Fitting an antibody to a helical repeat protein

How does an antibody grip a surface where greasy and charged side chains lie side by side? The site in question was mostly helical, with leucines set among glutamines, lysines and a glutamate. Covering a leucine is generally favorable, but covering a polar group strips away its water, and a binder has to offer something in return.

The target was a tetratricopeptide TPR_2 repeat protein from Nostocales, or possibly one domain of it, with this sequence: MIKYEQGDKETAIKQWQKAMKIDNKSAEPILALAVALYTKGEQQQAYQLAETALKLDKNFADTNFLKKNLWGDKIIADTQKLLSTPKMKTLLSQLR

The binder was an antibody Fv, whose heavy and light variable domains began as follows: VH: QVQLVQSGAEVKKPGASVKVSCRASGYDFKFQELHWVRQAPGQGLEWMGWSLQIVDLTNYTQKFQGRVTLTTDTSINTAYMELSRLRPDDTAVYYCARAAPSPNSLFSLDPWGQGTLVTVSS VL: QSVLTQPPSASGSPGQSVTISCTGTSNDIGRYNFVSWYQHHPGKAPKLMIYEVSKRPSGVPDRFSGSKSGNTASLTVSGLQAEDEADYYCNSNGGKGLYVFGGGTKLTVL

The structures and the changes in binding described here were all predicted, and none was measured. Residues are numbered sequentially along each chain, not by an antibody convention. Each trial was made on the best design so far, which we will call the parent.

The first trial combined heavy-chain K30→P/light-chain N93→F, and the predicted interaction gained strength over the starting design. That design had no reliable placement on the target, so there were no earlier contacts to compare. In the variant, light-chain F93 in CDR-L3 lay against target K55, while heavy-chain P30 in CDR-H1 made no lasting contact. An aromatic ring suits the long hydrocarbon stem of a lysine, and a proline can stiffen a loop, so either might have helped. Both were carried forward.

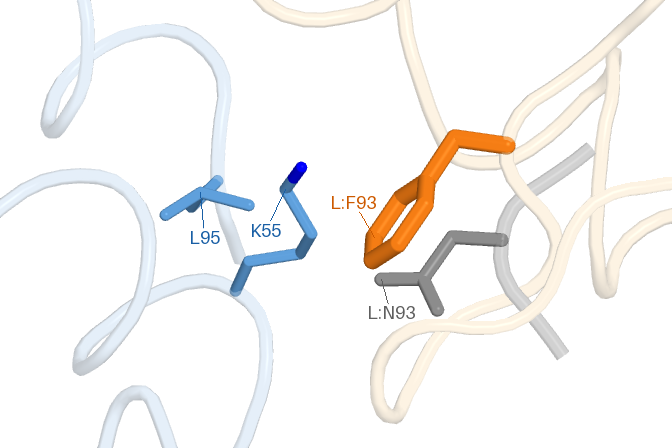
Light-chain N93→F is shown with target K55 and L95, with the old side chain in gray, the new one in orange and target residues in blue. The close-ups each come from a single predicted structure, whose polar contacts are dashed; a bond that most other predictions lack is treated as absent in the text.

With heavy-chain L57→A/S102→V, computed binding came out stronger than for the parent. In CDR-H2, L57 had rested on target K25, whereas the alanine only grazed target M20, N24 and I30. In CDR-H3, the valine brushed target E51 and K87, where the serine had held nothing. The clearer gains lay elsewhere: heavy-chain T58 formed hydrogen bonds with target N24, including one between backbones, and heavy-chain E33 settled against target T52. Perhaps a smaller residue at 57 let its neighbor approach, although neither change was tested alone. The pair joined the parent.

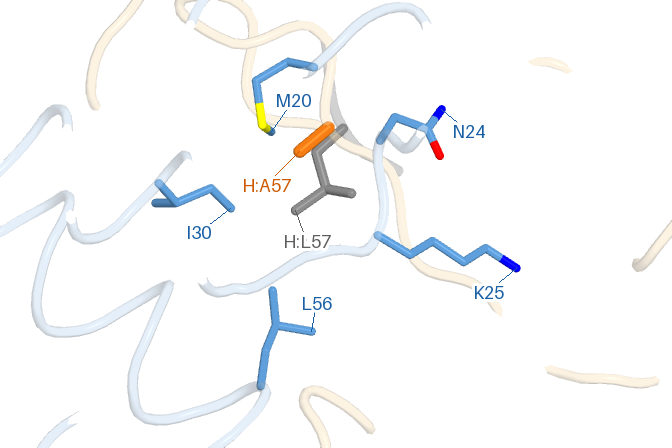
Heavy-chain L57→A is shown with target M20, N24, K25, I30 and L56.

Next, heavy-chain F31→L, within CDR-H1, was predicted to disfavor binding. The phenylalanine had spanned target L37, Q45 and L49, and the leucine kept only Q45. Heavy-chain Q32 also lost its packing with target Q48, as did heavy-chain L52 with target L49. Being hydrophobic was apparently not enough here, and the reach and broad face of the ring seemed to matter. The parent kept F31.

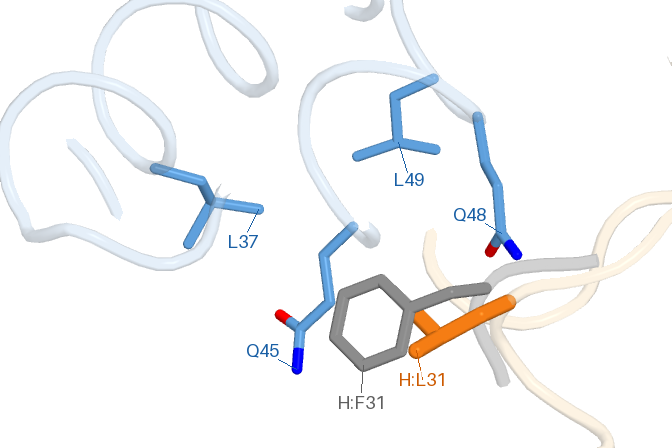
Heavy-chain F31→L is shown with target L37, Q45, Q48 and L49.

Versus the parent, the heavy-chain F31→I/L106→Y variant was expected to be the weaker binder. The isoleucine met target Q45 and Q48 but missed L37 and L49. In CDR-H3, the tyrosine preserved the packing against target Q48 and E51 and added a hydrogen bond to Q48, but its backbone no longer bonded to target K55. Other contacts went too, including the backbone pairing of heavy-chain T58 with target N24. Leaving the target leucines was a plausible cost, though the tyrosine's share could not be separated. Neither change was kept.

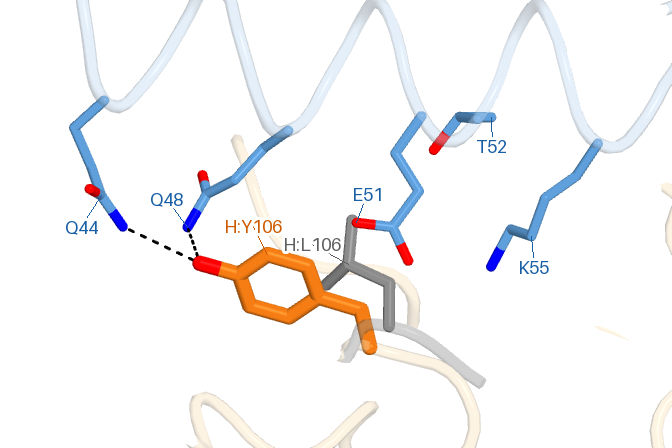
Heavy-chain L106→Y is shown with target Q44, Q48, E51, T52 and K55.

Heavy-chain F31→L/V102→Q was predicted to bind worse than the parent. Once again L31 reached only target Q45, and heavy-chain Q32, E33 and L52 lost packing contacts. The glutamine at 102 merely traded faint contact with target E51 and K87 for faint contact with Q44. Since F31→L had already been unfavorable alone, it was probably enough to explain this result, and the parent stood.

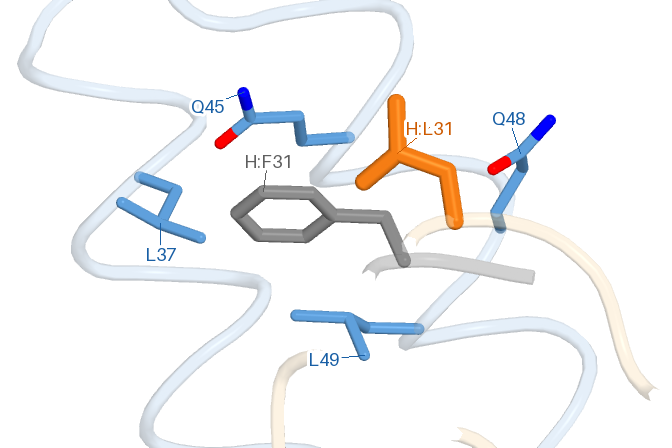
Heavy-chain F31→L, from the paired change, is shown with target L37, Q45, Q48 and L49.

The light-chain F34→L/G95→S changes severely compromised predicted affinity. In the parent, F34 in CDR-L1 had leaned on target Q94, and G95 in CDR-L3 had just reached target K55. The variant could not be placed on the target with confidence, so it offered no contacts to explain the loss. Removing a ring might have cost packing, and replacing a glycine might have strained the loop. Both changes were dropped.

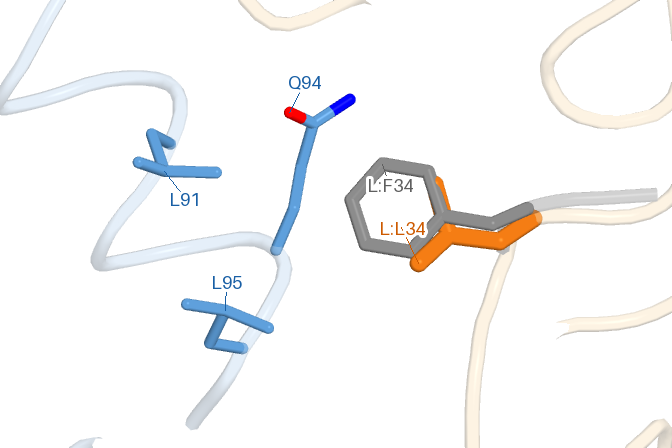
Light-chain F34→L is shown with target L91, Q94 and L95, with the variant laid onto the parent's pose.

The modelled interaction made by the heavy-chain Q53→P variant gained strength over the parent. Neither residue at this CDR-H2 position kept up any contact with the target, but next door, heavy-chain L52 now packed against target I30. Proline restricts the backbone, and it may have held the loop in a shape that brought those hydrophobic side chains together. P53 was carried forward.

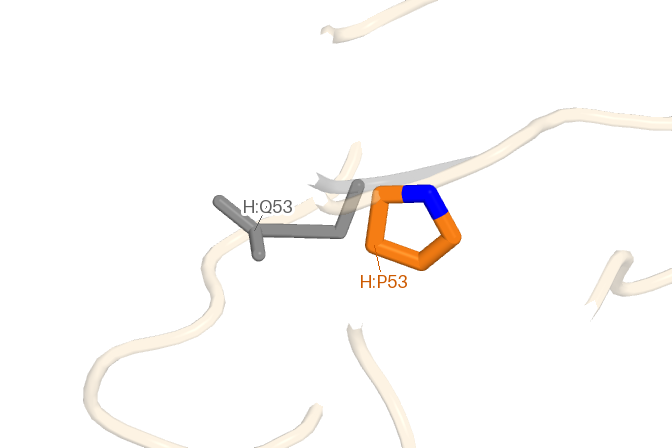
Heavy-chain Q53→P is shown, with no target residue near enough to draw.

With heavy-chain L106→Q, predicted binding came out stronger than for the parent. The leucine had packed against target Q48 and E51 while its backbone bonded to target E51 and K55. Glutamine retained all of that and added hydrogen bonds to E51 and to the backbone of Q48. Its methylene groups could presumably do the leucine's packing while its amide satisfied polar groups on the helix. This variant became the parent.

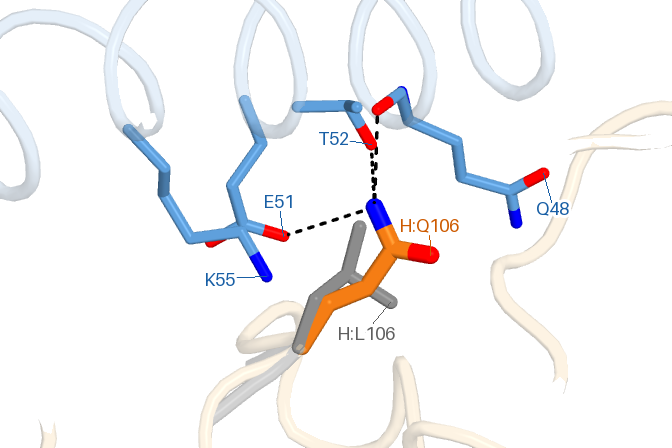
Heavy-chain L106→Q is shown with target Q48, E51, T52 and K55.

Light-chain N33→D, within CDR-L1, had a roughly neutral influence on computed binding. Neither the asparagine nor the aspartate engaged the target in a sustained way, so the new negative charge seemingly had nothing to attract or repel. The change was not retained.

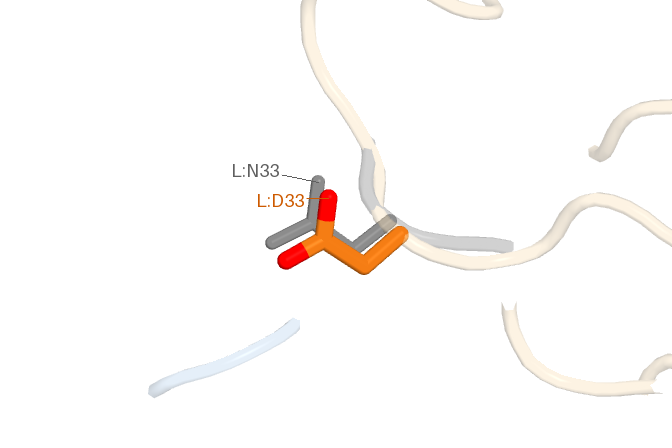
Light-chain N33→D is shown, with no target residue within drawing range.

Versus the parent, the heavy-chain D56→E variant was predicted to be about as good a binder. The aspartate in CDR-H2 had skimmed target K21 and N24, and the glutamate skimmed only N24. Lengthening the acid produced no salt bridge to the lysine, and the parent kept D56.

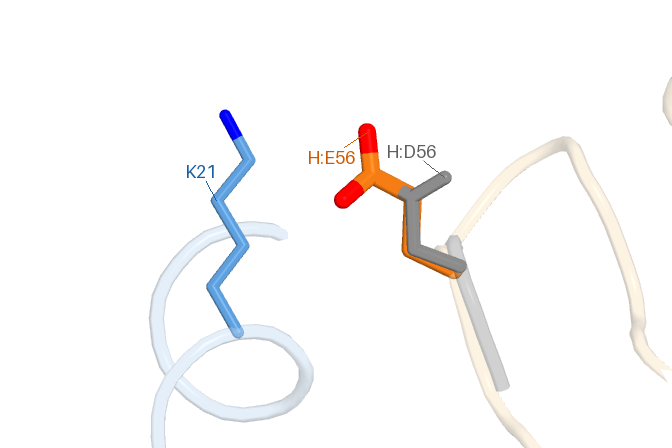
Heavy-chain D56→E is shown with target K21.

Heavy-chain F31→D/light-chain F34→L was computed to bind far worse than the parent. The aspartate hydrogen-bonded to target Q45 but abandoned target L37 and L49. Although heavy-chain I54 picked up contact with Q45, heavy-chain D28 lost its hydrogen bond there, and heavy-chain Q32 and E33 lost packing. Light-chain L34, meanwhile, still lay against target Q94. The contacts pointed toward the short, charged residue beside a hydrophobic patch, but F34→L had also been part of an earlier large loss and could not be cleared. Both were discarded.

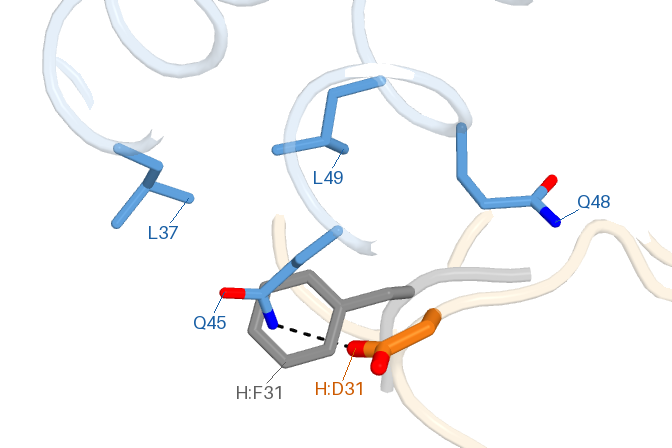
Heavy-chain F31→D is shown with target L37, Q45, Q48 and L49.

The heavy-chain N104→K change essentially spared predicted affinity. Before and after, this CDR-H3 residue made only glancing contact with target K87. Lysines can repel each other, but these probably had room to stay apart in water. The parent was unchanged.

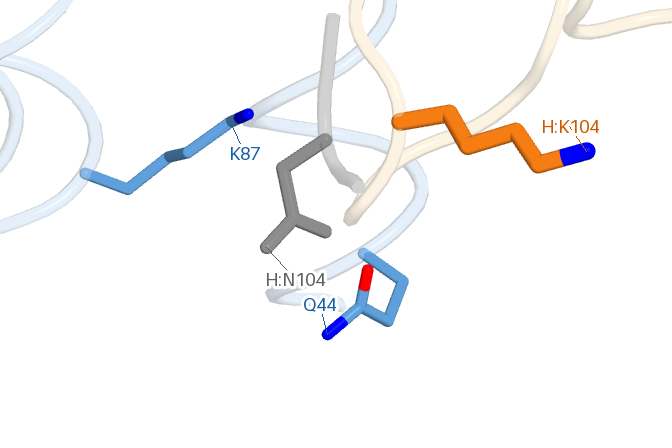
Heavy-chain N104→K is shown with target Q44 and K87.

The modelled interaction of the heavy-chain A57→T variant kept about the strength of the parent. Threonine packed against target N24 and I30, which alanine had only grazed. In exchange, heavy-chain T58 lost a hydrogen bond to N24, heavy-chain F31 slipped off target L37, and heavy-chain I54 left target L49. The gains and losses appeared to cancel, and A57 stayed.

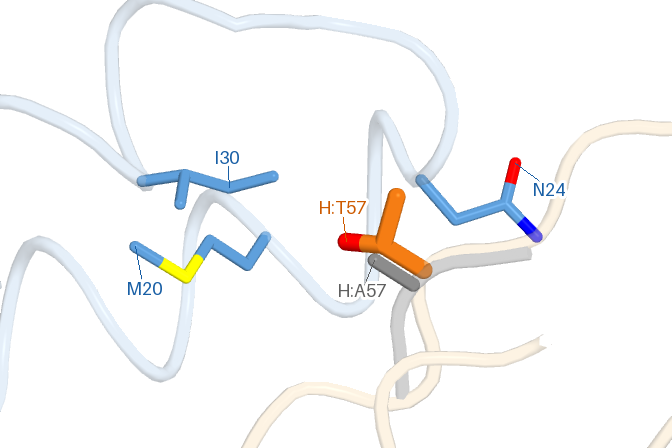
Heavy-chain A57→T is shown with target M20, N24 and I30.

With heavy-chain A100→G/F107→G, both in CDR-H3, predicted binding came out about equal to the parent's. Position 100 had no steady contact either way, but F107 had covered target E51, K55, L91 and L95, and glycine gave all that up. The salt bridge from heavy-chain E33 to target K55 went too, as did a hydrogen bond from heavy-chain Q106 to target E51. However, light-chain N33 gained packing and a backbone hydrogen bond with target Q94, and light-chain F34 reached K55. The light chain may have compensated, though the contacts did not fully explain such tolerance. The pair was not adopted.

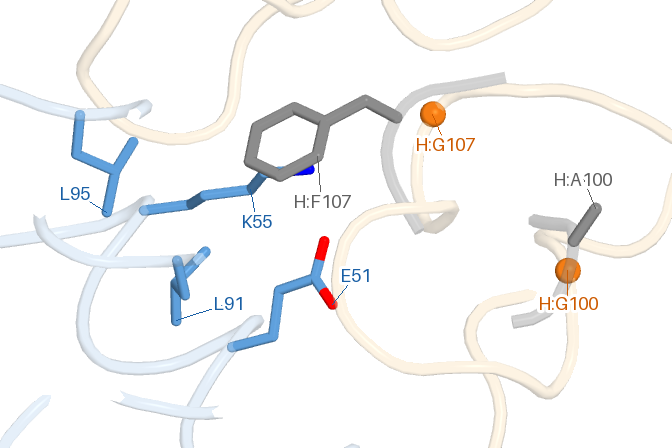
Heavy-chain A100→G/F107→G is shown with target E51, K55, L91 and L95.

Heavy-chain Q106→L/light-chain F93→N, which restored the starting residues at both positions, was predicted to disfavor binding strongly. The asparagine did not replace the ring's contact with target K55, and light-chain K96 lost its backbone bond to that lysine. The leucine made none of the glutamine's hydrogen bonds and now reached target L91, Q94 and L95, while heavy-chain F107 lost L91 and L95. New contacts, such as a hydrogen bond from light-chain Y32 to target K58, suggested a shifted interface. The result agreed with the earlier preference for Q106 without isolating F93, and the parent kept both.

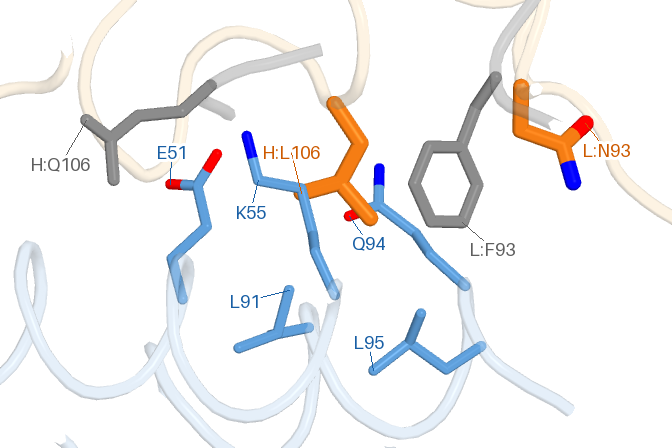
Heavy-chain Q106→L/light-chain F93→N is shown with target E51, K55, L91, Q94 and L95, with the parent laid onto the variant's pose.

Versus the parent, the light-chain G95→D variant was expected to be the weaker binder. The glycine's slight contact with target K55 disappeared, and so did the backbone hydrogen bond between neighboring light-chain K96 and K55. An acid near a lysine might sound attractive, but the aspartate found no stable partner on the target. Glycine probably allowed a loop shape that presented the backbone for bonding, and it was retained.

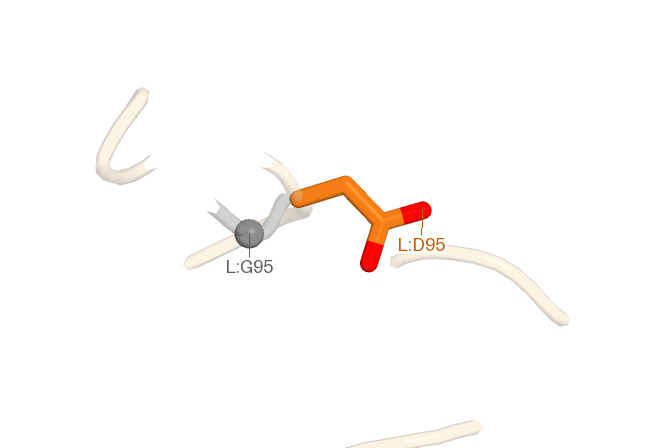
Light-chain G95→D is shown, with no target residue close enough to appear.

Heavy-chain A100→G/N104→E was predicted to bind about as well as the parent. Position 100 again stayed clear of the target, and the glutamate only brushed target K87, as the asparagine had. With both charges now tolerated at 104, that position looked peripheral. Neither change was kept.

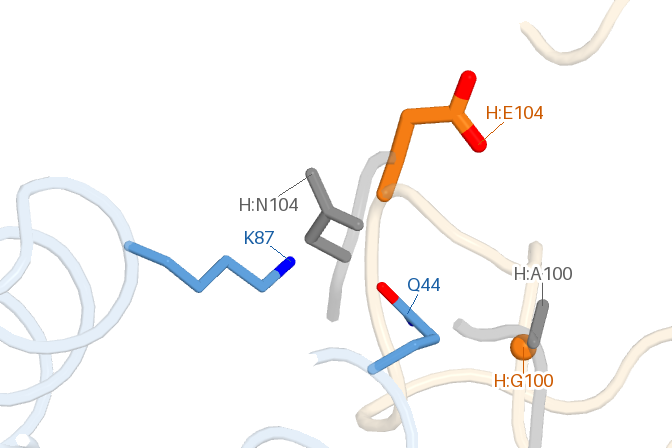
Heavy-chain A100→G/N104→E is shown with target Q44 and K87.

The best design overall therefore carried heavy-chain K30→P/Q53→P/L57→A/S102→V/L106→Q and light-chain N93→F. It was predicted to bind far better than the start, with an interface modelled at moderate confidence.

Its sequence was: VH: QVQLVQSGAEVKKPGASVKVSCRASGYDFPFQELHWVRQAPGQGLEWMGWSLPIVDATNYTQKFQGRVTLTTDTSINTAYMELSRLRPDDTAVYYCARAAPVPNSQFSLDPWGQGTLVTVSS VL: QSVLTQPPSASGSPGQSVTISCTGTSNDIGRYNFVSWYQHHPGKAPKLMIYEVSKRPSGVPDRFSGSKSGNTASLTVSGLQAEDEADYYCNSFGGKGLYVFGGGTKLTVL

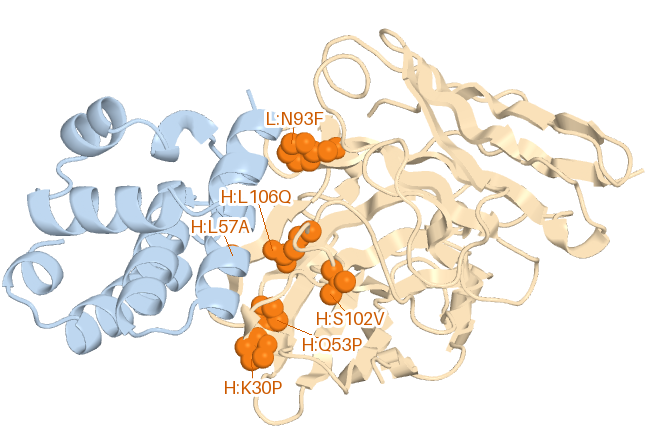
The whole final complex is shown with the target in pale blue, the binder in pale orange and the side chains that differ from the start as orange spheres.

So what did this target want from a binder? On its hydrophobic patch, the predictions favored phenylalanine at heavy-chain 31, lying across target L37, Q45 and L49, with heavy-chain W50, L52, I54 and V55 covering nearby nonpolar surface. At target Q48 and E51, they favored glutamine at heavy-chain 106, which could both pack and hydrogen-bond. Around target K55, the preferred design placed an acid at heavy-chain 33, a ring at light-chain 93, and hydrogen bonds from light-chain Y99 and the backbone of light-chain K96 and G97.

The predictions also favored residues that seemed to position their neighbors: proline at heavy-chain 53, glycine at light-chain 95 and, less certainly, a small side chain at heavy-chain 57, beside the bonds from heavy-chain T58 to target N24. They gave no reward for added charge at the rim, and heavy-chain F107 appeared dispensable despite its broad contact. What they argued against was an aliphatic or acidic residue at heavy-chain 31, any disturbance of the CDR-L3 backbone's hold on target K55 and, tentatively, leucine at light-chain 34.